# Editing a nanobody against a Herpetosiphon DUF433 protein

The target is a DUF433 domain-containing protein from Herpetosiphon.

Target sequence: MMMNIEDFFEFRADGAIRIRGHRIDLAHILPYYHDGYSPEMIGLEFPSLPLTTIYAAILYYLSNQVRVDAYMETYFASAQAAITAHEAQATSPVSQRLVMRRNQAA

Starting nanobody, numbered sequentially along the chain: QVQLQESGGGLVQPGGSLRLSCAASGSSIRFEIMGWYRQAPGKQREPVAISFPGFSTKYAEPVKGRFTISRDNAQNKVYLQMNSLKPEDTAVYYCWLDDFKRDGDSWGQGTQVTVSS

Predicted starting complex, target first:
Amino acid sequence: MMMNIEDFFEFRADGAIRIRGHRIDLAHILPYYHDGYSPEMIGLEFPSLPLTTIYAAILYYLSNQVRVDAYMETYFASAQAAITAHEAQATSPVSQRLVMRRNQAA
Amino acid sequence: QVQLQESGGGLVQPGGSLRLSCAASGSSIRFEIMGWYRQAPGKQREPVAISFPGFSTKYAEPVKGRFTISRDNAQNKVYLQMNSLKPEDTAVYYCWLDDFKRDGDSWGQGTQVTVSS
Repeated sequence: MMMNIEDFFEFRADGAIRIRGHRIDLAHILPYYHDGYSPEMIGLEFPSLPLTTIYAAILYYLSNQVRVDAYMETYFASAQAAITAHEAQATSPVSQRLVMRRNQAA
Repeated sequence: QVQLQESGGGLVQPGGSLRLSCAASGSSIRFEIMGWYRQAPGKQREPVAISFPGFSTKYAEPVKGRFTISRDNAQNKVYLQMNSLKPEDTAVYYCWLDDFKRDGDSWGQGTQVTVSS
């Protein structure tokens, strides 16, 4: 069976590139890689992730840097649009997550 | 759990500058997604700038080119440099951290910024 590397990810409407089946985004993993961590050392920081998943995240990013950077740019724009739509009416799961962030105060 | 404390707010004239500081304690911010939100009187809290370590920083459209987020990992601090301030920038500014391992967010207490003649 041929695996597609994009099968490791969920490309979310809020701009997140999430590890499929986890609450961990590509943006949470890659700072370690940029700081010189090996995939194995990253695995110690994210024990729920299989090593193959960590390698897939790094490979995907290195092979698609421009696309990943552009995709993440929509993250902020989507958050703002969803918050605005919620003020008028709250209807989407994305807006519910973003509203929770917005309304959580210490 | 990370604790966040803002400082550096105040009163400033239009066109002026302020630098906000956010001190983090409880763990390192080196790899953490962090940023700044603001809440103006009578409005809901909105994102201003989000720093993704290892990626480009994202800014709200009204502040692009005027505000700059930065980090000092050695002091465990995040800053917001605010230039060319306008009356519409008046708000309480909150430091924020994406506490995804706890499925939540960490917030500071807020610091008031007032831009007025």

All structures and binding effects here come from computation, not measurement.

## Variant 1

The edits are R30→Y, F52→H and D98→L. R30 in CDR1 forms a salt bridge with target D35, F52 in CDR2 packs against target M72 and Y75, and D98 in CDR3 pairs with target H28 and R101. Binding is predicted to weaken sharply. No reliable pose emerges, perhaps because charge pairs disappear from both sides of the site.

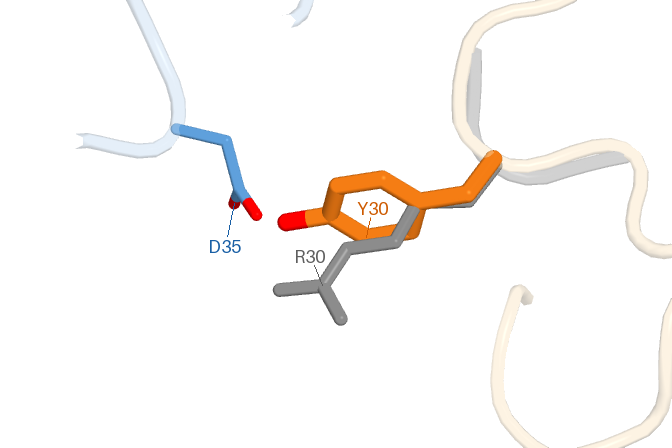
R30→Y near D35, overlaid on the baseline pose, with the old side chain gray, the new orange and the target blue. These views use one predicted model apiece and draw its polar contacts as dashes; only those that persist from model to model count as bonds in the text.

## Variant 2

Here I50→L and G54→S in CDR2 accompany D98→Y. I50 rests on target F76, and the G54 backbone hydrogen-bonds to target H34. The variant is far inferior by the score. Its placement is uncertain, though a bulky, neutral tyrosine plausibly suits target H28 and R101 less than a carboxylate does.

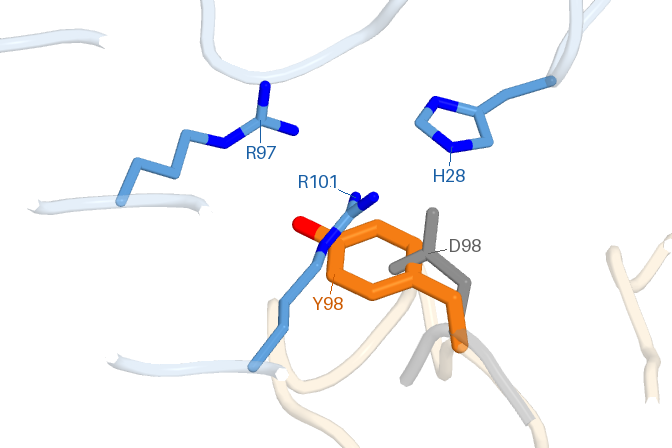
D98→Y with target H28, R97 and R101, overlaid on the baseline pose.

## Variant 3

F31→V and F55→Y alter two aromatics. F31 covers target P31, Y32, D35 and Y37, while F55 lies against target L30, Y61 and M72. The predicted effect is strongly negative. Without a dependable pose, I can only suggest that valine covers too little, or that the added hydroxyl fits poorly among nonpolar neighbors.

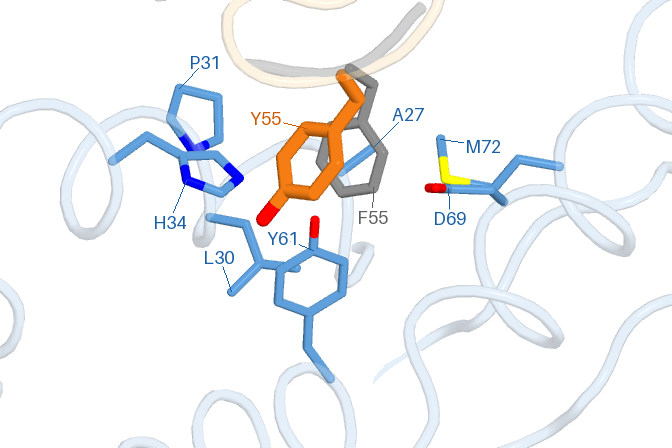
F55→Y amid target L30, H34, Y61 and M72, overlaid on the baseline pose.

## Variant 4

This variant combines F31→Y, I50→N and K58→N. F31 sits by target P31 and Y32, I50 touches target F76, and K58 in CDR2 lies along target M72, E73 and F76, forming a salt bridge with E73. The modelled interface deteriorates badly. The nanobody finds no convincing position, leaving the cause unresolved.

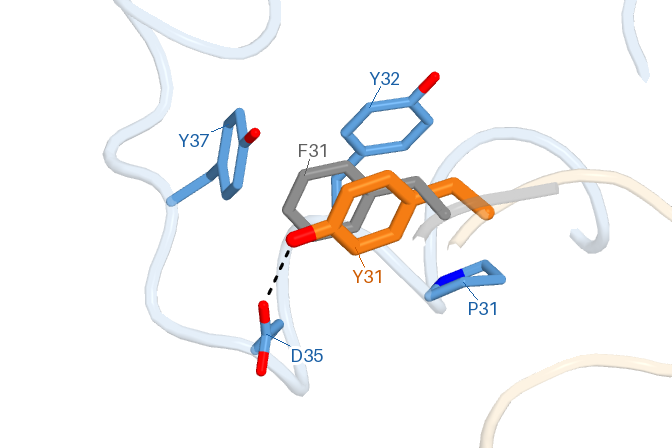
F31→Y beside target P31, Y32, D35 and Y37.

## Variant 5

P53→L changes a CDR2 contact with target P31, while D98→Q and D103→E change the CDR3 partners of target H28, R101 and R23. The set is predicted to be very harmful. No trustworthy complex forms. Glutamate keeps the charge and glutamine can still hydrogen-bond, so side-chain length may matter alongside the charge lost at 98.

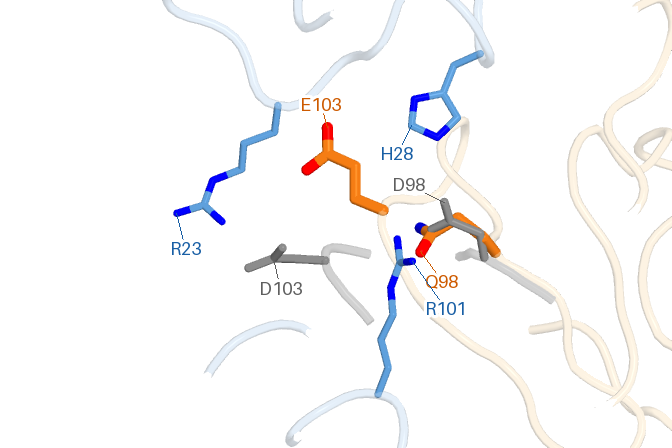
D98→Q and D103→E with target R23, H28 and R101, overlaid on the baseline pose.

## Variant 6

F31→R, G54→H and D98→Y replace residues facing target P31 and D35, H34, and H28 respectively. By the score, the result is greatly inferior. The pose is undefined. Arginine might pair with target D35, but three large polar groups could crowd this helical face.

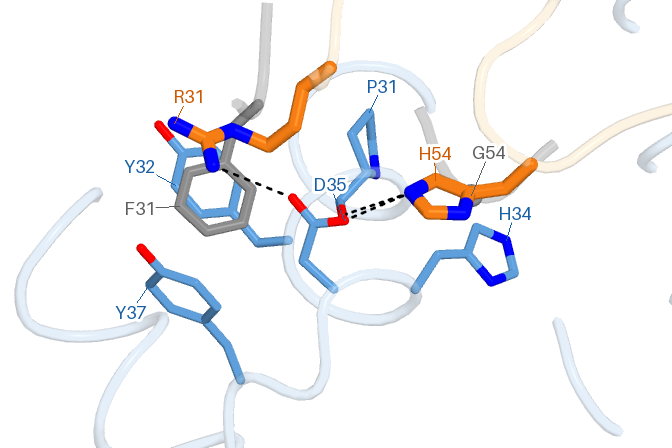
F31→R and G54→H near target P31, Y32, H34 and D35.

## Variant 7

F55→D and K58→L affect the CDR2 residues that flank target M72. Predicted binding weakens severely, and no credible pose remains. Aspartate is a likely culprit, since it would put a charge where the ring meets target L30 and Y61, although leucine also gives up the salt bridge to target E73.

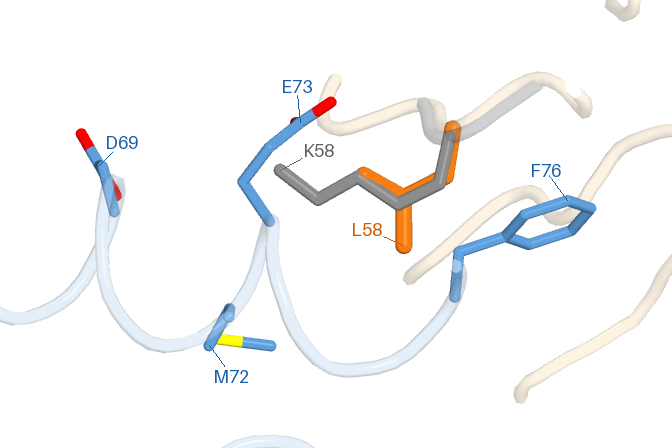
K58→L with target D69, M72, E73 and F76, overlaid on the baseline pose.

## Variant 8

The edits are I50→Q and, in CDR3, K101→R. I50 packs on target F76, whereas K101 only grazes target Y32 and E45. The modelled interface improves, and this becomes the baseline.

Q50 keeps the F76 contact, and the nanobody's R101 hydrogen-bonds to target Y32, probably helped by arginine's longer reach. The pose also shifts: framework Y37 meets target A79 and S56 bonds to target E73, while F52 slips off target M72. Neither edit can take sole credit.

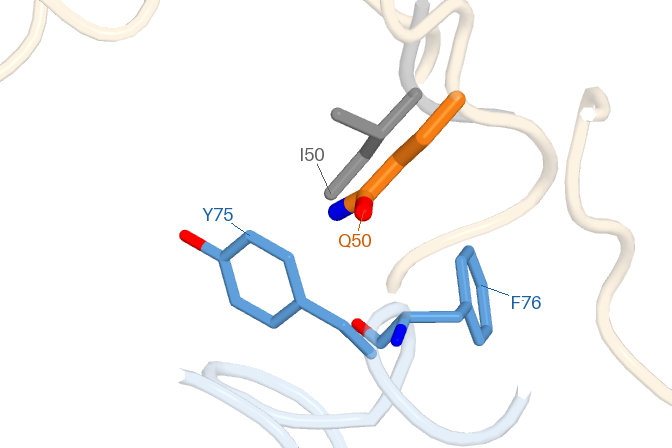
I50→Q beside target Y75 and F76.

## Variant 9

Next come F31→N, P53→G and K58→S. F31 and P53 both touch target P31, and K58 bonds to target E73 and the M72 backbone. Together they are predicted to strengthen binding, and all three carry forward.

N31 still lies against target P31 and Y32 and adds a hydrogen bond to D35, suggesting that a compact amide suits this partly polar patch. G53 nearly loses contact, and S58 retains only target F76, so the E73 salt bridge is evidently dispensable here. Nearby, the nanobody's E32 bonds to target Y32, F52 regains target M72 and F55 reaches target H34, although the new Y37 and S56 contacts lapse.

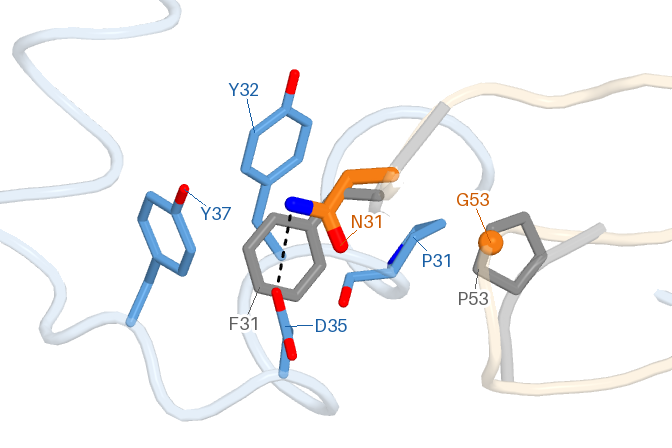
F31→N and P53→G with target P31, Y32, D35 and Y37.

## Variant 10

I33→V, G53→K and D98→N are tried together. I33 in CDR1 packs against target A27, H28 and Y75, G53 skims target P31, and D98 hydrogen-bonds to target H28 and Y75. The predicted effect is heavily negative, with no settled pose. Trimming I33 and neutralizing D98 might both loosen the hold on H28, or lysine may not fit.

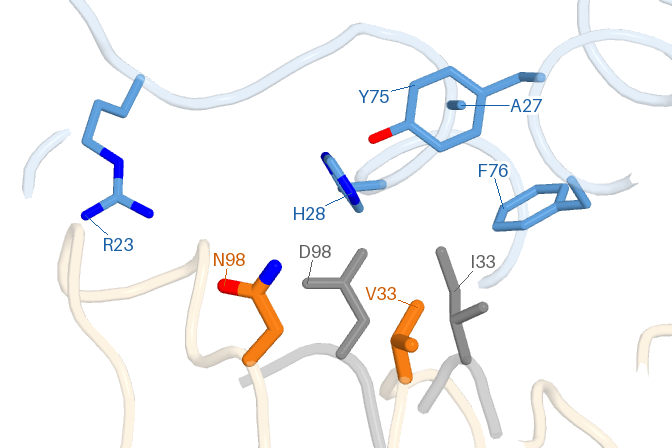
I33→V and D98→N near target R23, A27, H28 and Y75.

## Variant 11

This variant carries R30→H, F52→W and F55→V. R30 pairs with target D35, F52 touches target A27, M72 and Y75, and F55 touches target L30, H34, Y61 and M72. It is much inferior by the score and cannot be placed reliably. Tryptophan may overfill one site while valine underfills its neighbor.

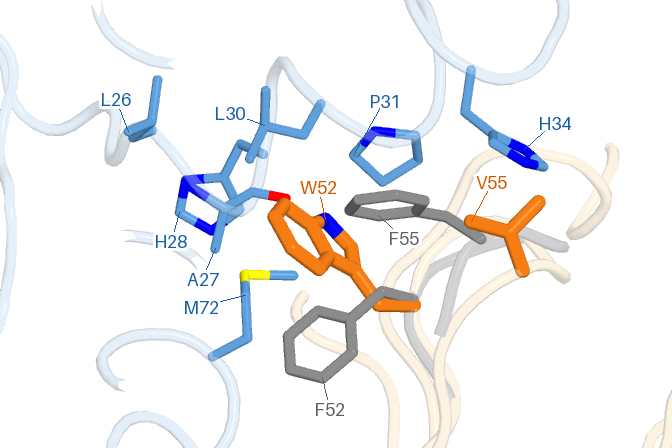
F52→W and F55→V with target A27, L30, H34 and M72, overlaid on the baseline pose.

## Variant 12

N31→G, Q50→I and D103→N change the contacts with target D35, F76 and R23 respectively. The modelled interface deteriorates markedly.

In a shifted pose, G31 keeps just a backbone bond to target D35, I50 still meets target F76, and N103 hardly reaches target R23. R30 also loses its salt bridge, suggesting that the N31 side chain helps hold CDR1 against the helix.

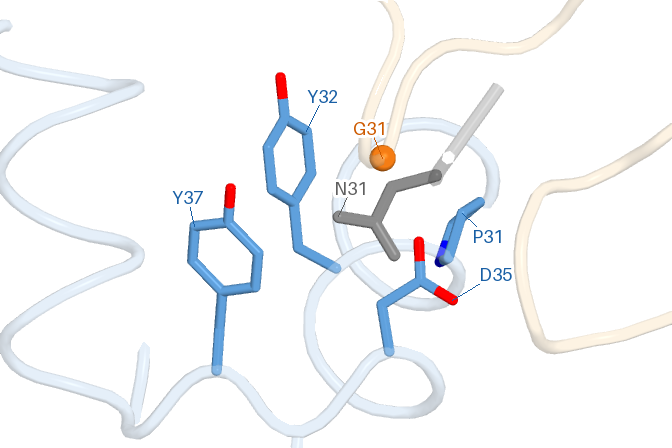
N31→G beside target P31, Y32, D35 and Y37.

## Variant 13

Q50→I and D103→N, facing target F76 and R23, now come with I33→P at the contact with target A27, H28 and Y75. The combination is predicted to weaken binding greatly.

The pose moves and P33 retains only target H28. I50 stays on target F76, N103 hydrogen-bonds to target R23, and added framework contacts do not compensate. Lost packing at 33 is a plausible cause, but the shared edits remain suspects too.

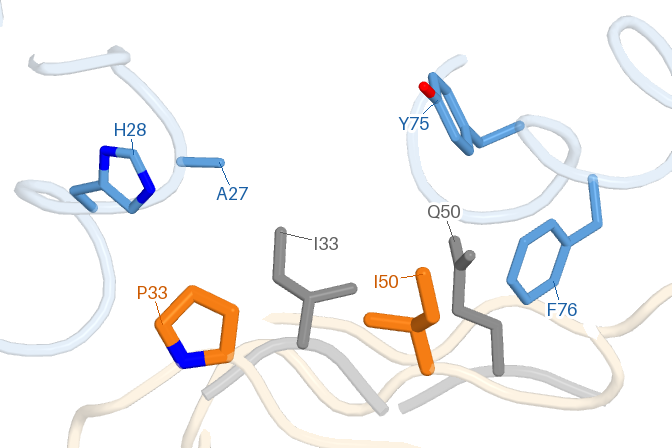
I33→P and Q50→I with target A27, H28, Y75 and F76.

## Variant 14

The edits are N31→F, G54→Y and S58→V. N31 bonds to target D35, G54 brushes target H34, and S58 touches target F76. They are predicted to be highly harmful, and the pose is unreliable. The starting design accommodated F31, so I suspect tyrosine at 54, where the turn may need glycine's flexibility.

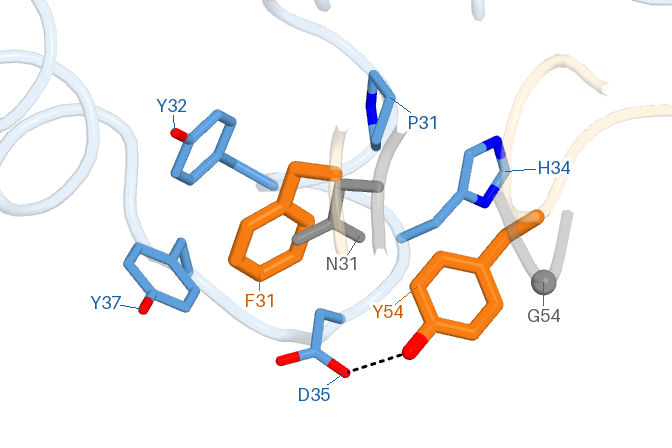
N31→F and G54→Y near target P31, H34, D35 and Y37.

## Variant 15

R30→H changes the salt-bridge partner of target D35, while F52→L and F55→H replace the rings around target M72. The variant proves far inferior by the score.

The nanobody shifts, and H30 makes a hydrogen bond to target D35 in place of the salt bridge. L52 touches only target M72. H55 abandons target L30, Y61 and M72 for P31, H34 and D35, bonding to the P31 backbone. These polar contacts seem a poor exchange for hydrophobic packing.

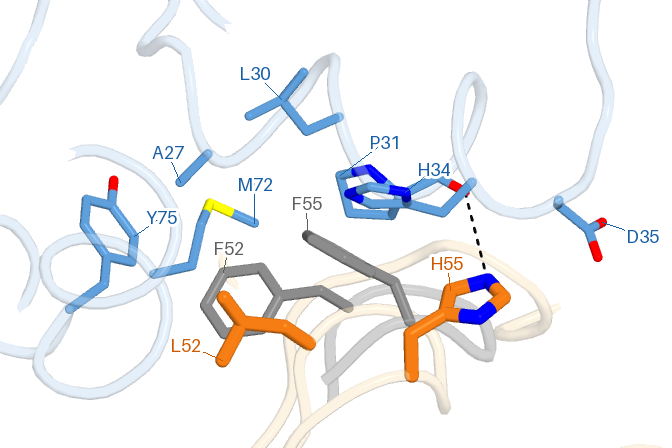
F55→H and F52→L with target L30, P31, H34, M72 and Y75.

## Variant 16

I33→Y, D98→S and F100→M all alter contacts with target H28. F100, in CDR3, also rests on target I24 and F46. The predicted effect is strongly negative. No clear pose survives, possibly because the fit around H28 is disturbed from several directions at once.

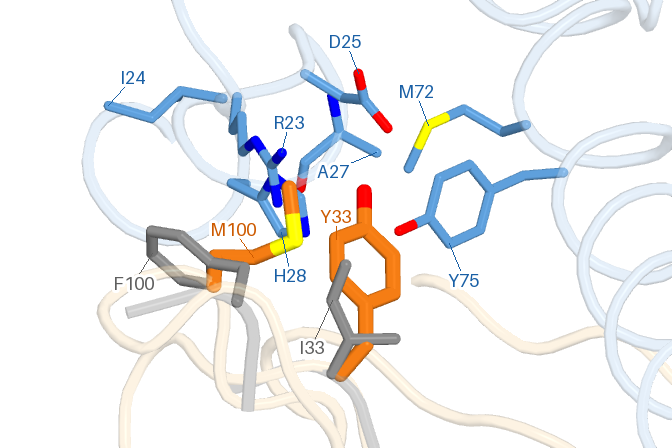
F100→M and I33→Y near target I24, A27, H28 and Y75, overlaid on the baseline pose.

## Variant 17

N31→S shortens the partner of target D35, F100→R replaces the ring against target H28 and F46, and R101→F replaces a hydrogen-bond donor to target Y32. Modelled binding weakens drastically, with no dependable placement. The CDR3 swap probably mismatches both sites, putting charge against a nonpolar patch and a ring near target E45.

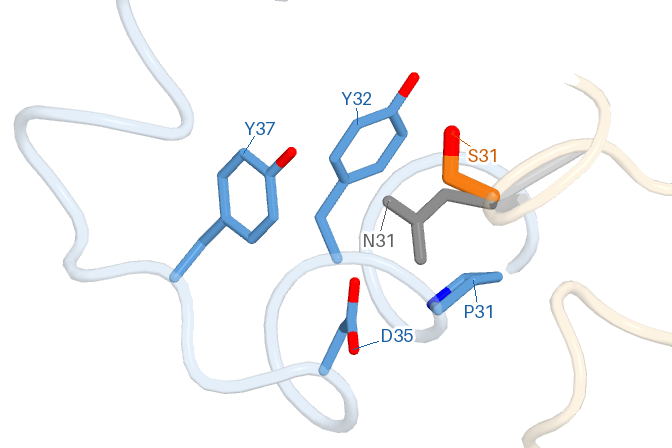
N31→S with target P31, Y32, D35 and Y37, overlaid on the baseline pose.

## Variant 18

T57→S in CDR2 joins D103→N and G104→A in CDR3. T57 grazes target E73, D103 forms a salt bridge with target R23, and G104 has no persistent contact. The set is predicted to be helpful and becomes the baseline.

N103 hydrogen-bonds to target R23, while S57 and A104 make only glancing contacts. Framework Y37 returns to target A79, and D105 bonds to the target A81 backbone. Alanine may steady CDR3, but the contacts do not single out a cause. D103→N also appears in variants 12 and 13, so its accompanying edits clearly matter.

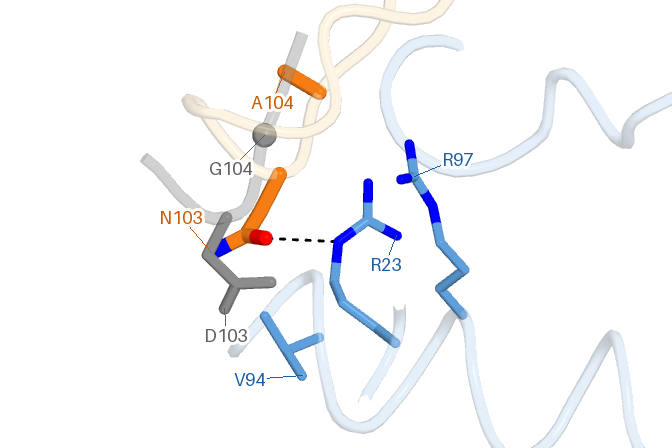
D103→N and G104→A with target R23, V94 and R97.

## What this target wants

Variant 18 is the best design, with a confidently modelled interface and a score far superior to the start. It carries F31→N, I50→Q, P53→G, T57→S, K58→S, K101→R, D103→N and G104→A.

Final nanobody: QVQLQESGGGLVQPGGSLRLSCAASGSSIRNEIMGWYRQAPGKQREPVAQSFGGFSSSYAEPVKGRFTISRDNAQNKVYLQMNSLKPEDTAVYYCWLDDFRRNADSWGQGTQVTVSS

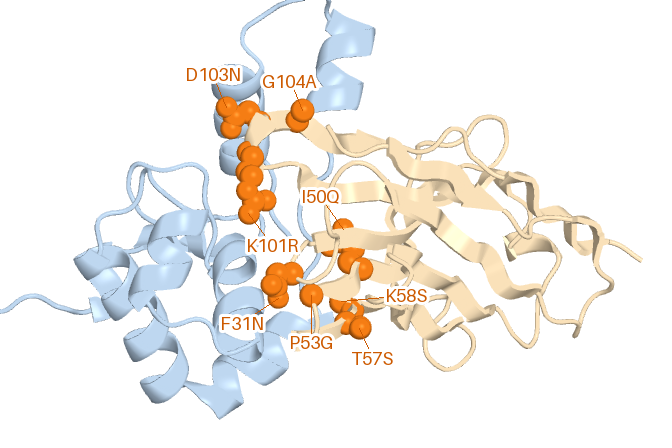
The final complex, with the target pale blue, the nanobody pale orange and the changed side chains as orange spheres.

The predictions favor a hydrophobic center: I33, F52 and F55 against target A27, L30, Y61, M72 and Y75, and F100 against target H28 and F46. Around it they favor matched polar groups. R30 and N31 engage target D35, D98 engages target H28 and R23, N103 also bonds to R23, and the nanobody's R101 reaches target Y32 and E45.

Along the target's Y75–Q80 loop, the favored design combines packing with hydrogen bonds to the target backbone from Q50, S58, D105 and framework Y37, while W96 and W107 cover target A79. Glycines at 53 and 54 keep CDR2 compact beside target P31 and H34.

The predictions argue against replacing D98, resizing the hydrophobic residues or making them polar, enlarging G54, and removing the charge at R30. Every variant with such an edit fares much worse, though each carries other edits too, so these cautions remain inferences.